# Mutating a minibinder against a bacterial tyrosine kinase

The binder covers an exposed β-strand edge and its flanking helices on a non-specific protein-tyrosine kinase from the Terrabacteria group. This surface combines free backbone hydrogen-bonding groups, hydrophobic patches and an arginine-rich helix.

Target sequence: MGTNRFTTIAKFQPGVPFVEAYGLLLVSLVLGQNGNPVSVVAITSANEGAGTTTTALNLGMMVARTGRKSLIVDANLRKPDMHTAFGFDQAPGIAEVLSGQKQAAEVVRPTNITNLAVLAAGKAAVPPQALLTPQRLAPLVTDLRGRFEFIVIDTPPVLRFPDTLNLARIADGMVLVVPADGGSRRAQVEARRRLERVDAKILGAVLNKVSAREAAALSS

Starting design, 68 residues: DDDAELFTVVLMAKDPDPWQGEDGAAMNALLDYLDANAVYRASGSEADREEAVRRFAKLIKLVREVNQ

The two are predicted to dock like this:
């Protein structure tokens, strides 16, 4: 399988901090905030290299482990990568659905992980922002909500492209992934401001890429 | 990227504004940690490493309090 380049929860025992972090993320999202359950979550970052694809993959896998029908959607048409985690071709995927060439049922792919399916990015014949509009996305997301109990959407960096702002409008909320090894205060504050301008609900943040050196501080 | 064990920290915000109240303290501690870590990455000094570690510990303490 093509997941060897990703640090996945499958590589660890259930009780280690890495796995427990994704368990906490899932529990918090499923219970919702103030009784408003969340079932469609978009994963973004301020800049490239934060680990959004890894985060989306691990959350989707964690959902599947609970017995819920889990879908990971690769909406990063700028640098599609989710398909490589499963050894799938990039196309067909969401680009073909949004352009009217395929129906979602034709392109959603089961994986070798029980309860986990993937909708790959596909190959857009037009710029991604022309496909990733709320008008095109809303019917697709409504259909997918009818088929899956939880949907995780991997998105491109919010400071580079408008795509994520449109995706935010059809998700129940956003998770902001922040890399320890290159994140900056300014980038995270600006990402927040852009999401707030479109009234996106920021459900929380994931601090990713914490080194073993920093993790050791938790033990002392 | 060569770490034998990556660590992920989760902060779930209360509705409506994750940047206010107790959630805001943890989010600001996250930002404060990023500042110190950037300084350490540029300098490589032991003093800057120690400051980054101190801010990380503060962040984790606040995250645990918010998540309870």
């Amino acid at each position: 399988m093509g997941t060897n380049r990703f640090t996945t929860i499958a590589k660890f025992q259930p009780g280690v901090p890495f796995v427990e972090a994704y368990g906490l993320l899932l529990v918090s999202l499923v219970l919702g905030q103030n009784g408003n359950p969340v079932s469609v979550v978009a994963i973004t970052s301020a800049n490239e290299g934060a680990g959004t694809t890894t985060t989306a993959l691990n959350l989707g896998m964690m959902v599947a482990r609970t017995g819920r029908k889990s879908l990971i959607v690769d909406a990063n048409l700028r640098k599609p990568d989710m398909h490589t985690a499963f050894g799938f071709d990039q196309a067909p995927g969401i680009a073909e659905v949004l352009s009217g060439q395929k129906q979602a049922a034709e392109v959603v792919r089961p994986t070798n992980i029980t309860n986990l399916a993937v909708l790959a990015a596909g190959k857009a014949a037009v710029p991604p922002q022309a496909l990733l509009t709320p008008q095109r996305l809303a019917p697709l997301v409504t259909d997918l909500r009818g088929r899956f109990e939880f949907i995780v959407i991997d998105t491109p960096p919010v400071l580079r492209f408008p795509d994520t702002l449109n995706l935010a409008r059809i998700a129940d909320g956003m998770v902001l992934v922040v890399p320890a090894d290159g994140g900056s205060r300014r980038a995270q504050v600006e990402a927040r401001r852009r999401l707030e301008r479109v009234d996106a609900k920021i459900l929380g943040a994931v601090l990713n890429k914490v080194s073993a050196r920093e993790a050791a501080a938790l033990s002392s | 990227d060569d770490d034998a064990e990556l660590f992920t920290v989760v902060l779930m915000a209360k509705d409506p504004d994750p940047w206010q109240g107790e959630d805001g303290a943890a989010m600001n501690a996250l930002l404060d940690y990023l500042d110190a870590n950037a300084v350490y990455r540029a300098s490589g000094s032991e003093a800057d490493r120690e400051e980054a570690v101190r801010r990380f510990a503060k962040l984790i303490k606040l995250v645990r309090e918010v998540n309870q």

At the start, binder residues 8–12 form a strand that pairs with the target around Ala205 and Leu207. A long loop follows, then the binder's second helix meets target Arg185, and its third reaches target Leu218. Each mutant is compared with the baseline, the best design so far. All structures and binding changes here are computed, with nothing measured at the bench.

## Phe7Arg/Glu22Asp/Val53Thr

Against the starting design, this mutant likely wins on predicted binding. Just before the binder's strand, Phe7 lies against target Pro17, Val210, Ala215 and Leu218. Arg7 gives up Pro17 and Leu218 but reaches Ser211 and Ala212, adding hydrogen bonds to the backbone of Lys209 and Val210.

In the binder's loop, Glu22 has no stable partner, whereas the shorter Asp22 forms a salt bridge with target Arg192. Position 53, in the third helix, only grazes the target either way. The new polar contacts plausibly explain the gain, though no mutation is isolated. All three enter the baseline.

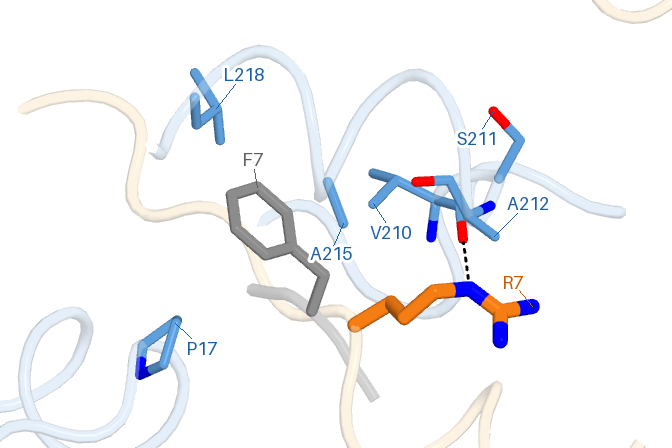
Phe7Arg near target Pro17, Val210, Ser211, Ala212, Ala215 and Leu218, with the old side chain gray, the new one orange and target residues blue. Each close-up shows one of several predicted models, with close polar atoms joined by dashes; the text follows the consensus of the predictions, so the two can differ.

## Gln20His/Ala57Lys

The predicted effect of this pair on target binding is favorable. Binder loop residue Gln20 hydrogen-bonds to the backbone of target Ile202. His20 keeps that bond, adds one to Glu196, and rests against Glu196, Lys201 and Ile202, as suits a flat, polar ring. In the third helix, Lys57 reaches target Ala217, which Ala57 does not. Either mutation could contribute, and both are carried forward.

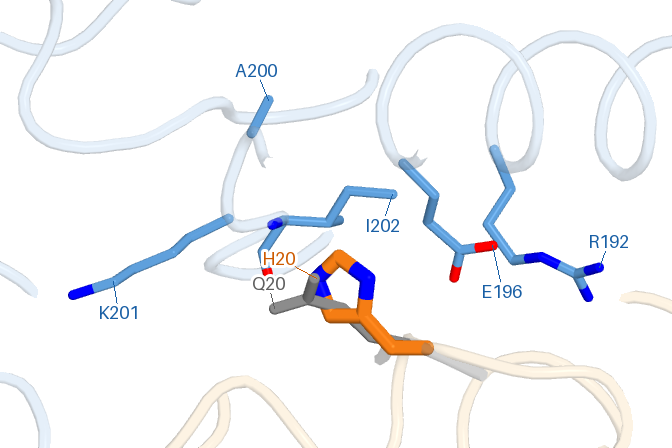
Gln20His beside target Glu196, Lys201 and Ile202.

## Leu6Val/Pro18Ala/Arg55Gln

Grafting these mutations onto the baseline leaves its modelled grip about the same. In the binder's first helix, Val6 retains the hydrophobic contacts of Leu6 with target Phe12 and Phe18. Binder positions 18 and 55 have no lasting target contact before or after. The baseline stands.

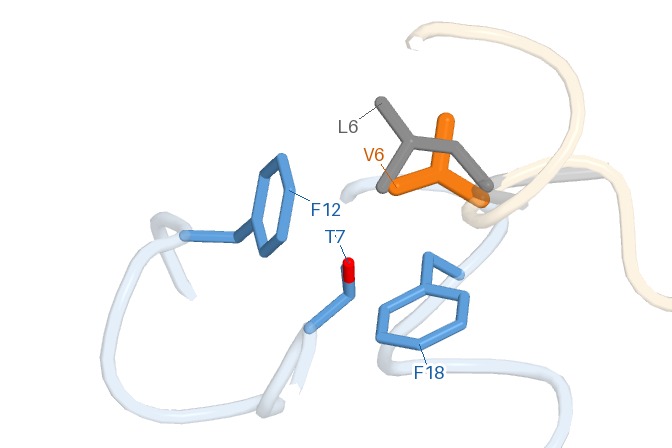
Leu6Val beside target Thr7, Phe12 and Phe18.

## Leu11Pro/Ala13Gln

With this pair, predicted binding weakens sharply, and neither is kept. Binder Leu11 pairs backbone to backbone with target Ala205, while Pro11 loses that bond and merely brushes Ser28. Proline lacks an amide hydrogen and fits poorly in a paired strand, making it the likelier cause. Gln13 retains the backbone bond of Ala13 to target Gln33. Farther along the binder, Leu6 loses both target phenylalanines.

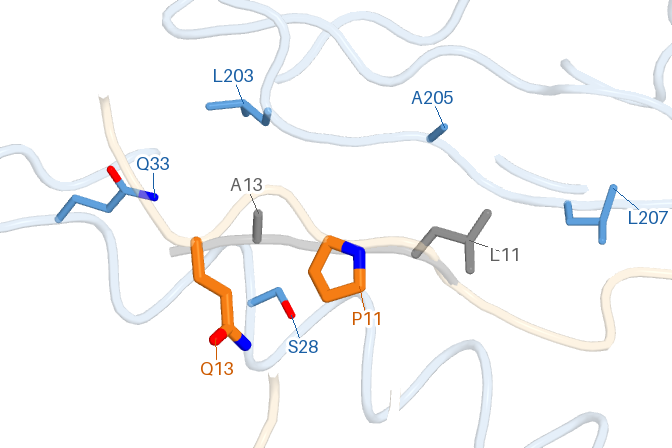
Leu11Pro and Ala13Gln near target Ser28, Gln33, Leu203, Ala205 and Leu207.

## Glu5Ala/Trp19Phe

This mutant is expected to bind far less avidly than the baseline and is dropped. In the first helix, Ala5 replaces the hydrogen bond between Glu5 and target Thr7 with simple packing. In the loop, Phe19 keeps the contacts of Trp19 with target Ile202, Gly204 and Ala205, and adds Arg192. The smaller ring may fill this site less well, but the contacts do not clearly explain so large a loss.

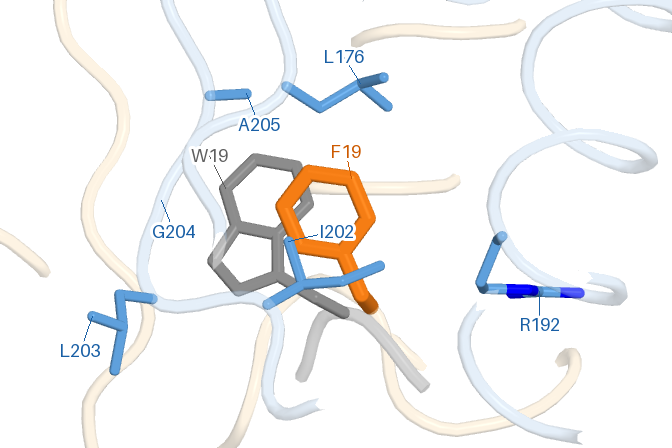
Trp19Phe among target Arg192, Ile202, Gly204 and Ala205.

## Leu6Val/Glu50Asp/Val66Leu

Against the baseline, this combination likely loses on computed binding and is set aside. Val6 now touches target Thr7 and Phe18 but misses Phe12, and the binder's Ala4 and Glu5 lose their contacts. In the third helix, Asp50 gains a salt bridge with target Arg213, while position 66 stays off the interface. The new bridge apparently cannot offset the other changes.

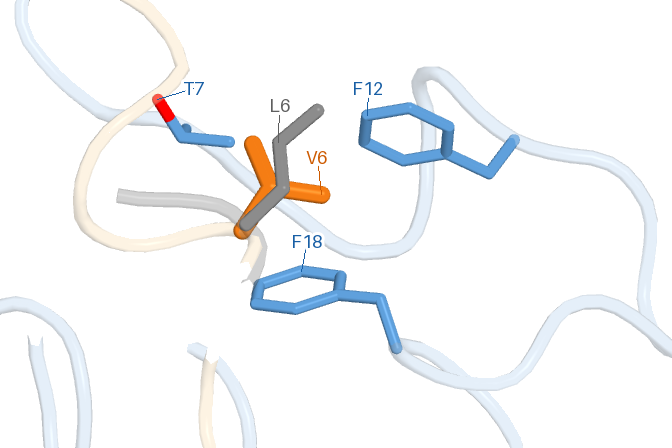
Leu6Val with target Thr7, Phe12 and Phe18.

## Leu6Val/Ala25Glu

For target binding, the prediction is unfavorable, so the baseline stays. Val6 trades target Phe12 and Phe18 for Pro17, and binder Glu5 and Arg7 each lose a hydrogen bond. Position 25, in the second helix, has no steady partner as either residue. The binder's N-terminus seems less well seated, but Val6 appeared in an earlier tie and cannot simply be blamed.

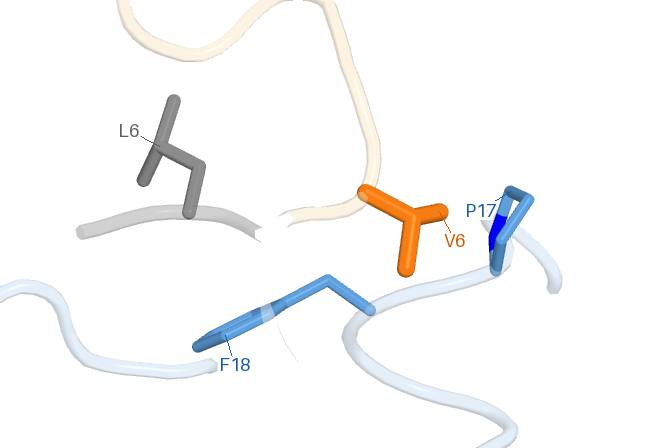
Leu6Val near target Pro17 and Phe18, with the old binder superimposed on the new pose.

## Val66Leu

Adding Val66Leu leaves the predicted grip essentially unchanged. Neither side chain engages the target from this end of the third helix, which suggests that Leu66 alone did not cause the earlier loss. It is not kept.

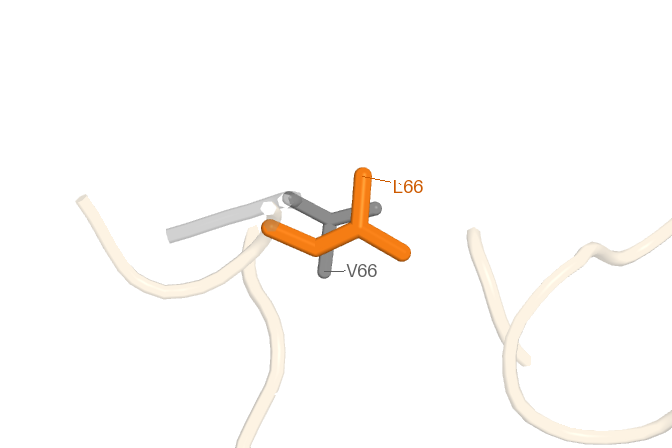
Val66Leu, with no target residue near enough to draw.

## Asp22Ser/Arg64Ser

With these serines, modelled binding falls steeply, and both are discarded. Baseline Asp22 forms salt bridges with target Arg192 and Arg193, whereas neutral Ser22 only skims Arg192. In the third helix, Ser64 loses the faint contact of Arg64 with target Leu218. Lost charge pairing is the more plausible cause.

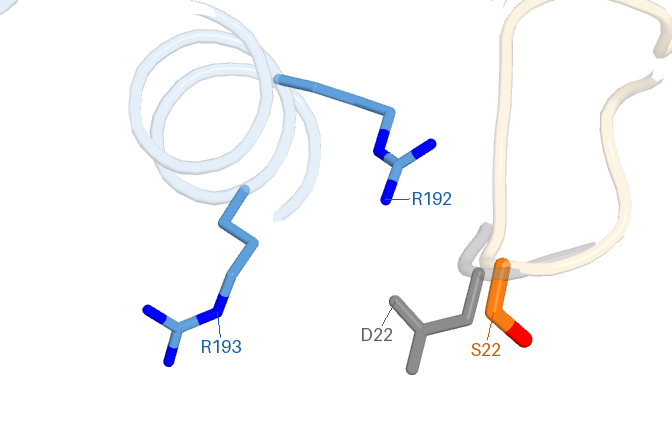
Asp22Ser beside target Arg192 and Arg193.

## Lys58Glu

This mutant is predicted to bind about as well as the baseline, which stands. Position 58, in the third helix, has no stable target contact with either charge, probably explaining why the reversal is tolerated.

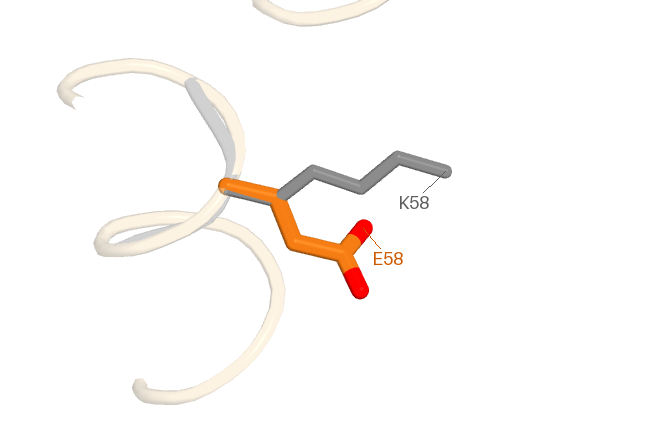
Lys58Glu, with no target residue in drawing range.

## Asp15Ile

Against the baseline, Asp15Ile likely loses heavily on predicted binding and is not retained. Binder Asp15 lightly touches target Gln33 and Asn34, and Ile15 lightly touches Gln33 and Leu203. These contacts explain little. Aspartate often stabilizes turns, so a branched hydrophobe may reshape the loop. Consistent with that, binder Pro16 leaves target Lys201, and Trp19 picks up Gln188 and Arg192.

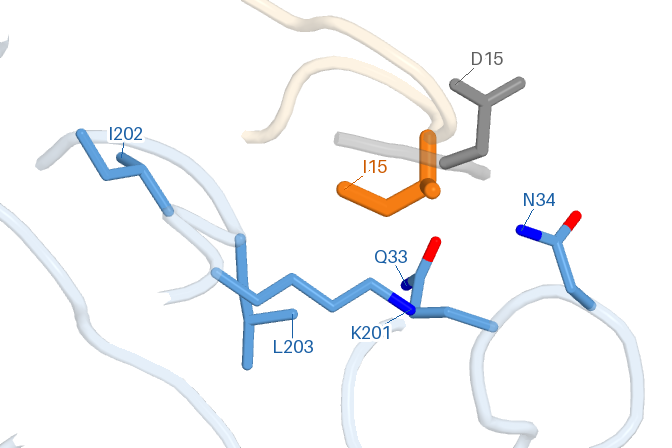
Asp15Ile near target Gln33, Asn34 and Leu203.

## Ala4Glu/Glu5Pro/Val10Gln

The computed effect on binding is strongly unfavorable, and none of these is kept. Binder Ala4 rests against target Lys209, but Glu4 sits near the like-charged Asp181. Pro5 loses the hydrogen bond to target Thr7. On the strand, Val10 nestles against target Ala21, Leu24 and Leu25, while Gln10 loses Ala21 and brings a polar amide to the leucines. Each change could plausibly hurt.

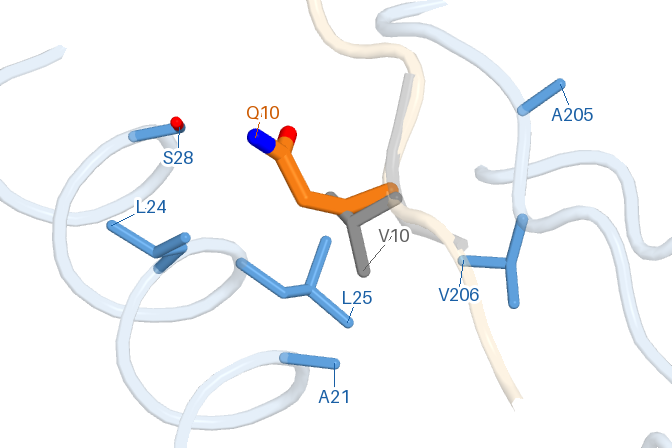
Val10Gln against target Ala21, Leu24 and Leu25.

## Asp17Glu

Grafting Asp17Glu onto the baseline improves its predicted grip. This loop position has no steady target contact with either acid, so the contacts leave the gain unexplained. Glu17 joins the baseline.

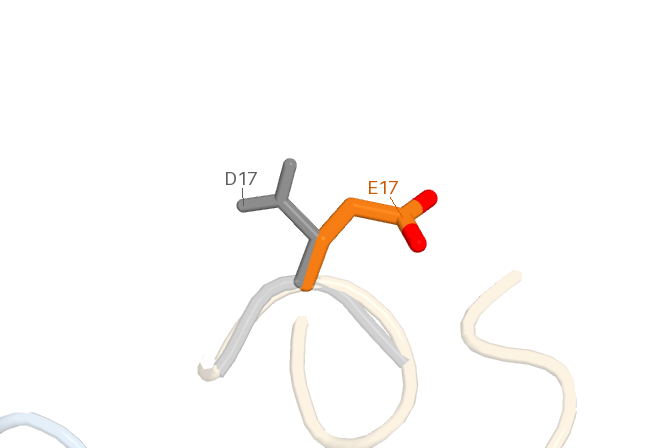
Asp17Glu, with no target residue close enough to show.

## Leu6Lys/His20Leu/Leu31Ile

With this combination, predicted binding weakens greatly, so the baseline stays. Leu20 cannot make the side-chain hydrogen bonds of histidine, and it only grazes target Glu196 and Ile202. Lys6 keeps target Phe12 but loses Phe18. In the second helix, Ile31 keeps target Arg185 and Val189 but loses Gln188. Position 20 gives up the most, though its share is not isolated.

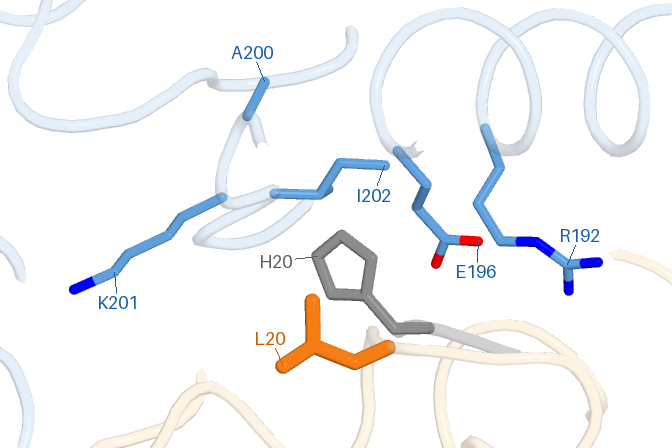
His20Leu beside target Glu196, Lys201 and Ile202.

## Leu6Val/Lys57Arg

This mutant is expected to bind about as avidly as the baseline and does not replace it. Val6 holds both target phenylalanines, as in its earlier tie, and Arg57 reaches target Ala217 just as Lys57 does. Both swaps preserve the side chain's character.

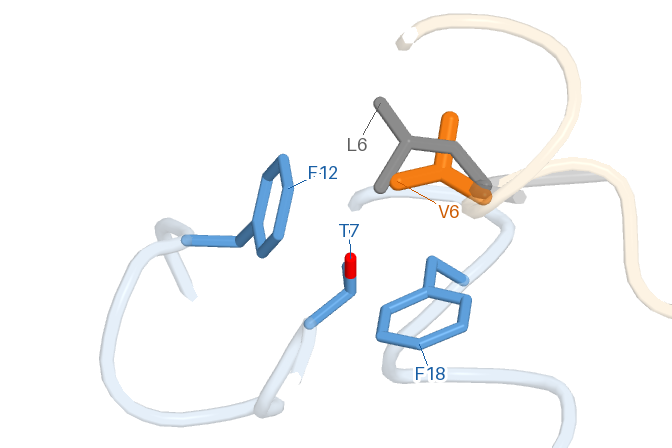
Leu6Val next to target Thr7, Phe12 and Phe18.

## Gly21Ala

Against the baseline, Gly21Ala likely loses on modelled binding and is dropped. The backbone hydrogen bond at this loop position switches from target Glu196 to Arg192, and binder Asp22 loses its salt bridges. Glycine probably allows a backbone shape that aims Asp22 at the arginines.

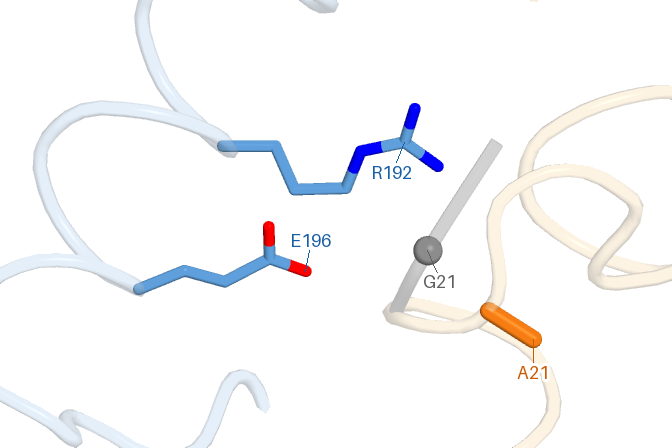
Gly21Ala near target Arg192 and Glu196.

## Leu11Pro/Met12Arg/Lys57Asp

The prediction for target binding is very unfavorable, and the baseline stands. Pro11 again breaks the pairing with target Ala205. Binder Met12 fills a largely hydrophobic site formed by target Leu25, Ser28, Leu29, Leu203 and Gly204, while charged Arg12 finds no stable partner. Asp57 loses target Ala217. The binder shifts its pose, plausibly because the strand is no longer anchored.

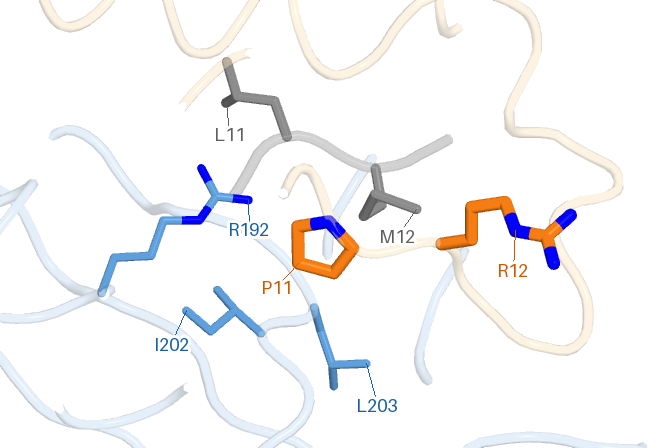
Met12Arg and Leu11Pro near target Arg192, Ile202 and Leu203, with the old binder superimposed on the new pose.

## The overall best design

The best design carries Phe7Arg/Asp17Glu/Gln20His/Glu22Asp/Val53Thr/Ala57Lys. It is predicted to bind far better than the start, with a confidently modelled interface.

Final sequence: DDDAELRTVVLMAKDPEPWHGDDGAAMNALLDYLDANAVYRASGSEADREEATRRFKKLIKLVREVNQ

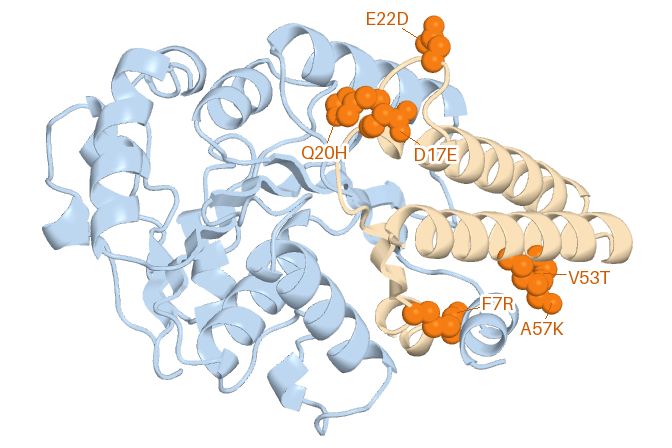
The final complex, with the target pale blue, the binder pale orange and side chains that differ from the start as orange spheres.

## What this target wants

The predictions favor an intact binder strand paired with target Ala205 and Leu207, with hydrophobic Val10 and Met12 facing the helix around target Leu25. Ahead of the strand, they favor a hydrophobe at position 6 for the target's phenylalanines and Arg7 along target residues 209–215.

In the binder's loop, they favor Trp19 for packing, His20 for hydrogen bonding to target Glu196, and flexible Gly21 beside Asp22, which pairs with target Arg192 and Arg193. Asp15 and Glu17 are preferred for less clear reasons.

On the binder's helices, a long side chain at 57 reaches target Ala217, while positions 58 and 66 tolerate the changes tried. Asp32 and Asp35 pair with target Arg185, and Tyr33, Leu34, Phe56 and Ile60 provide packing, although these residues are never varied.

The predictions argue against isoleucine at 15 and alanine at 21. From combined mutants, they also suggest avoiding proline in the strand, polar or charged side chains at 10 and 12, and the loss of polar contacts at 20 and 22.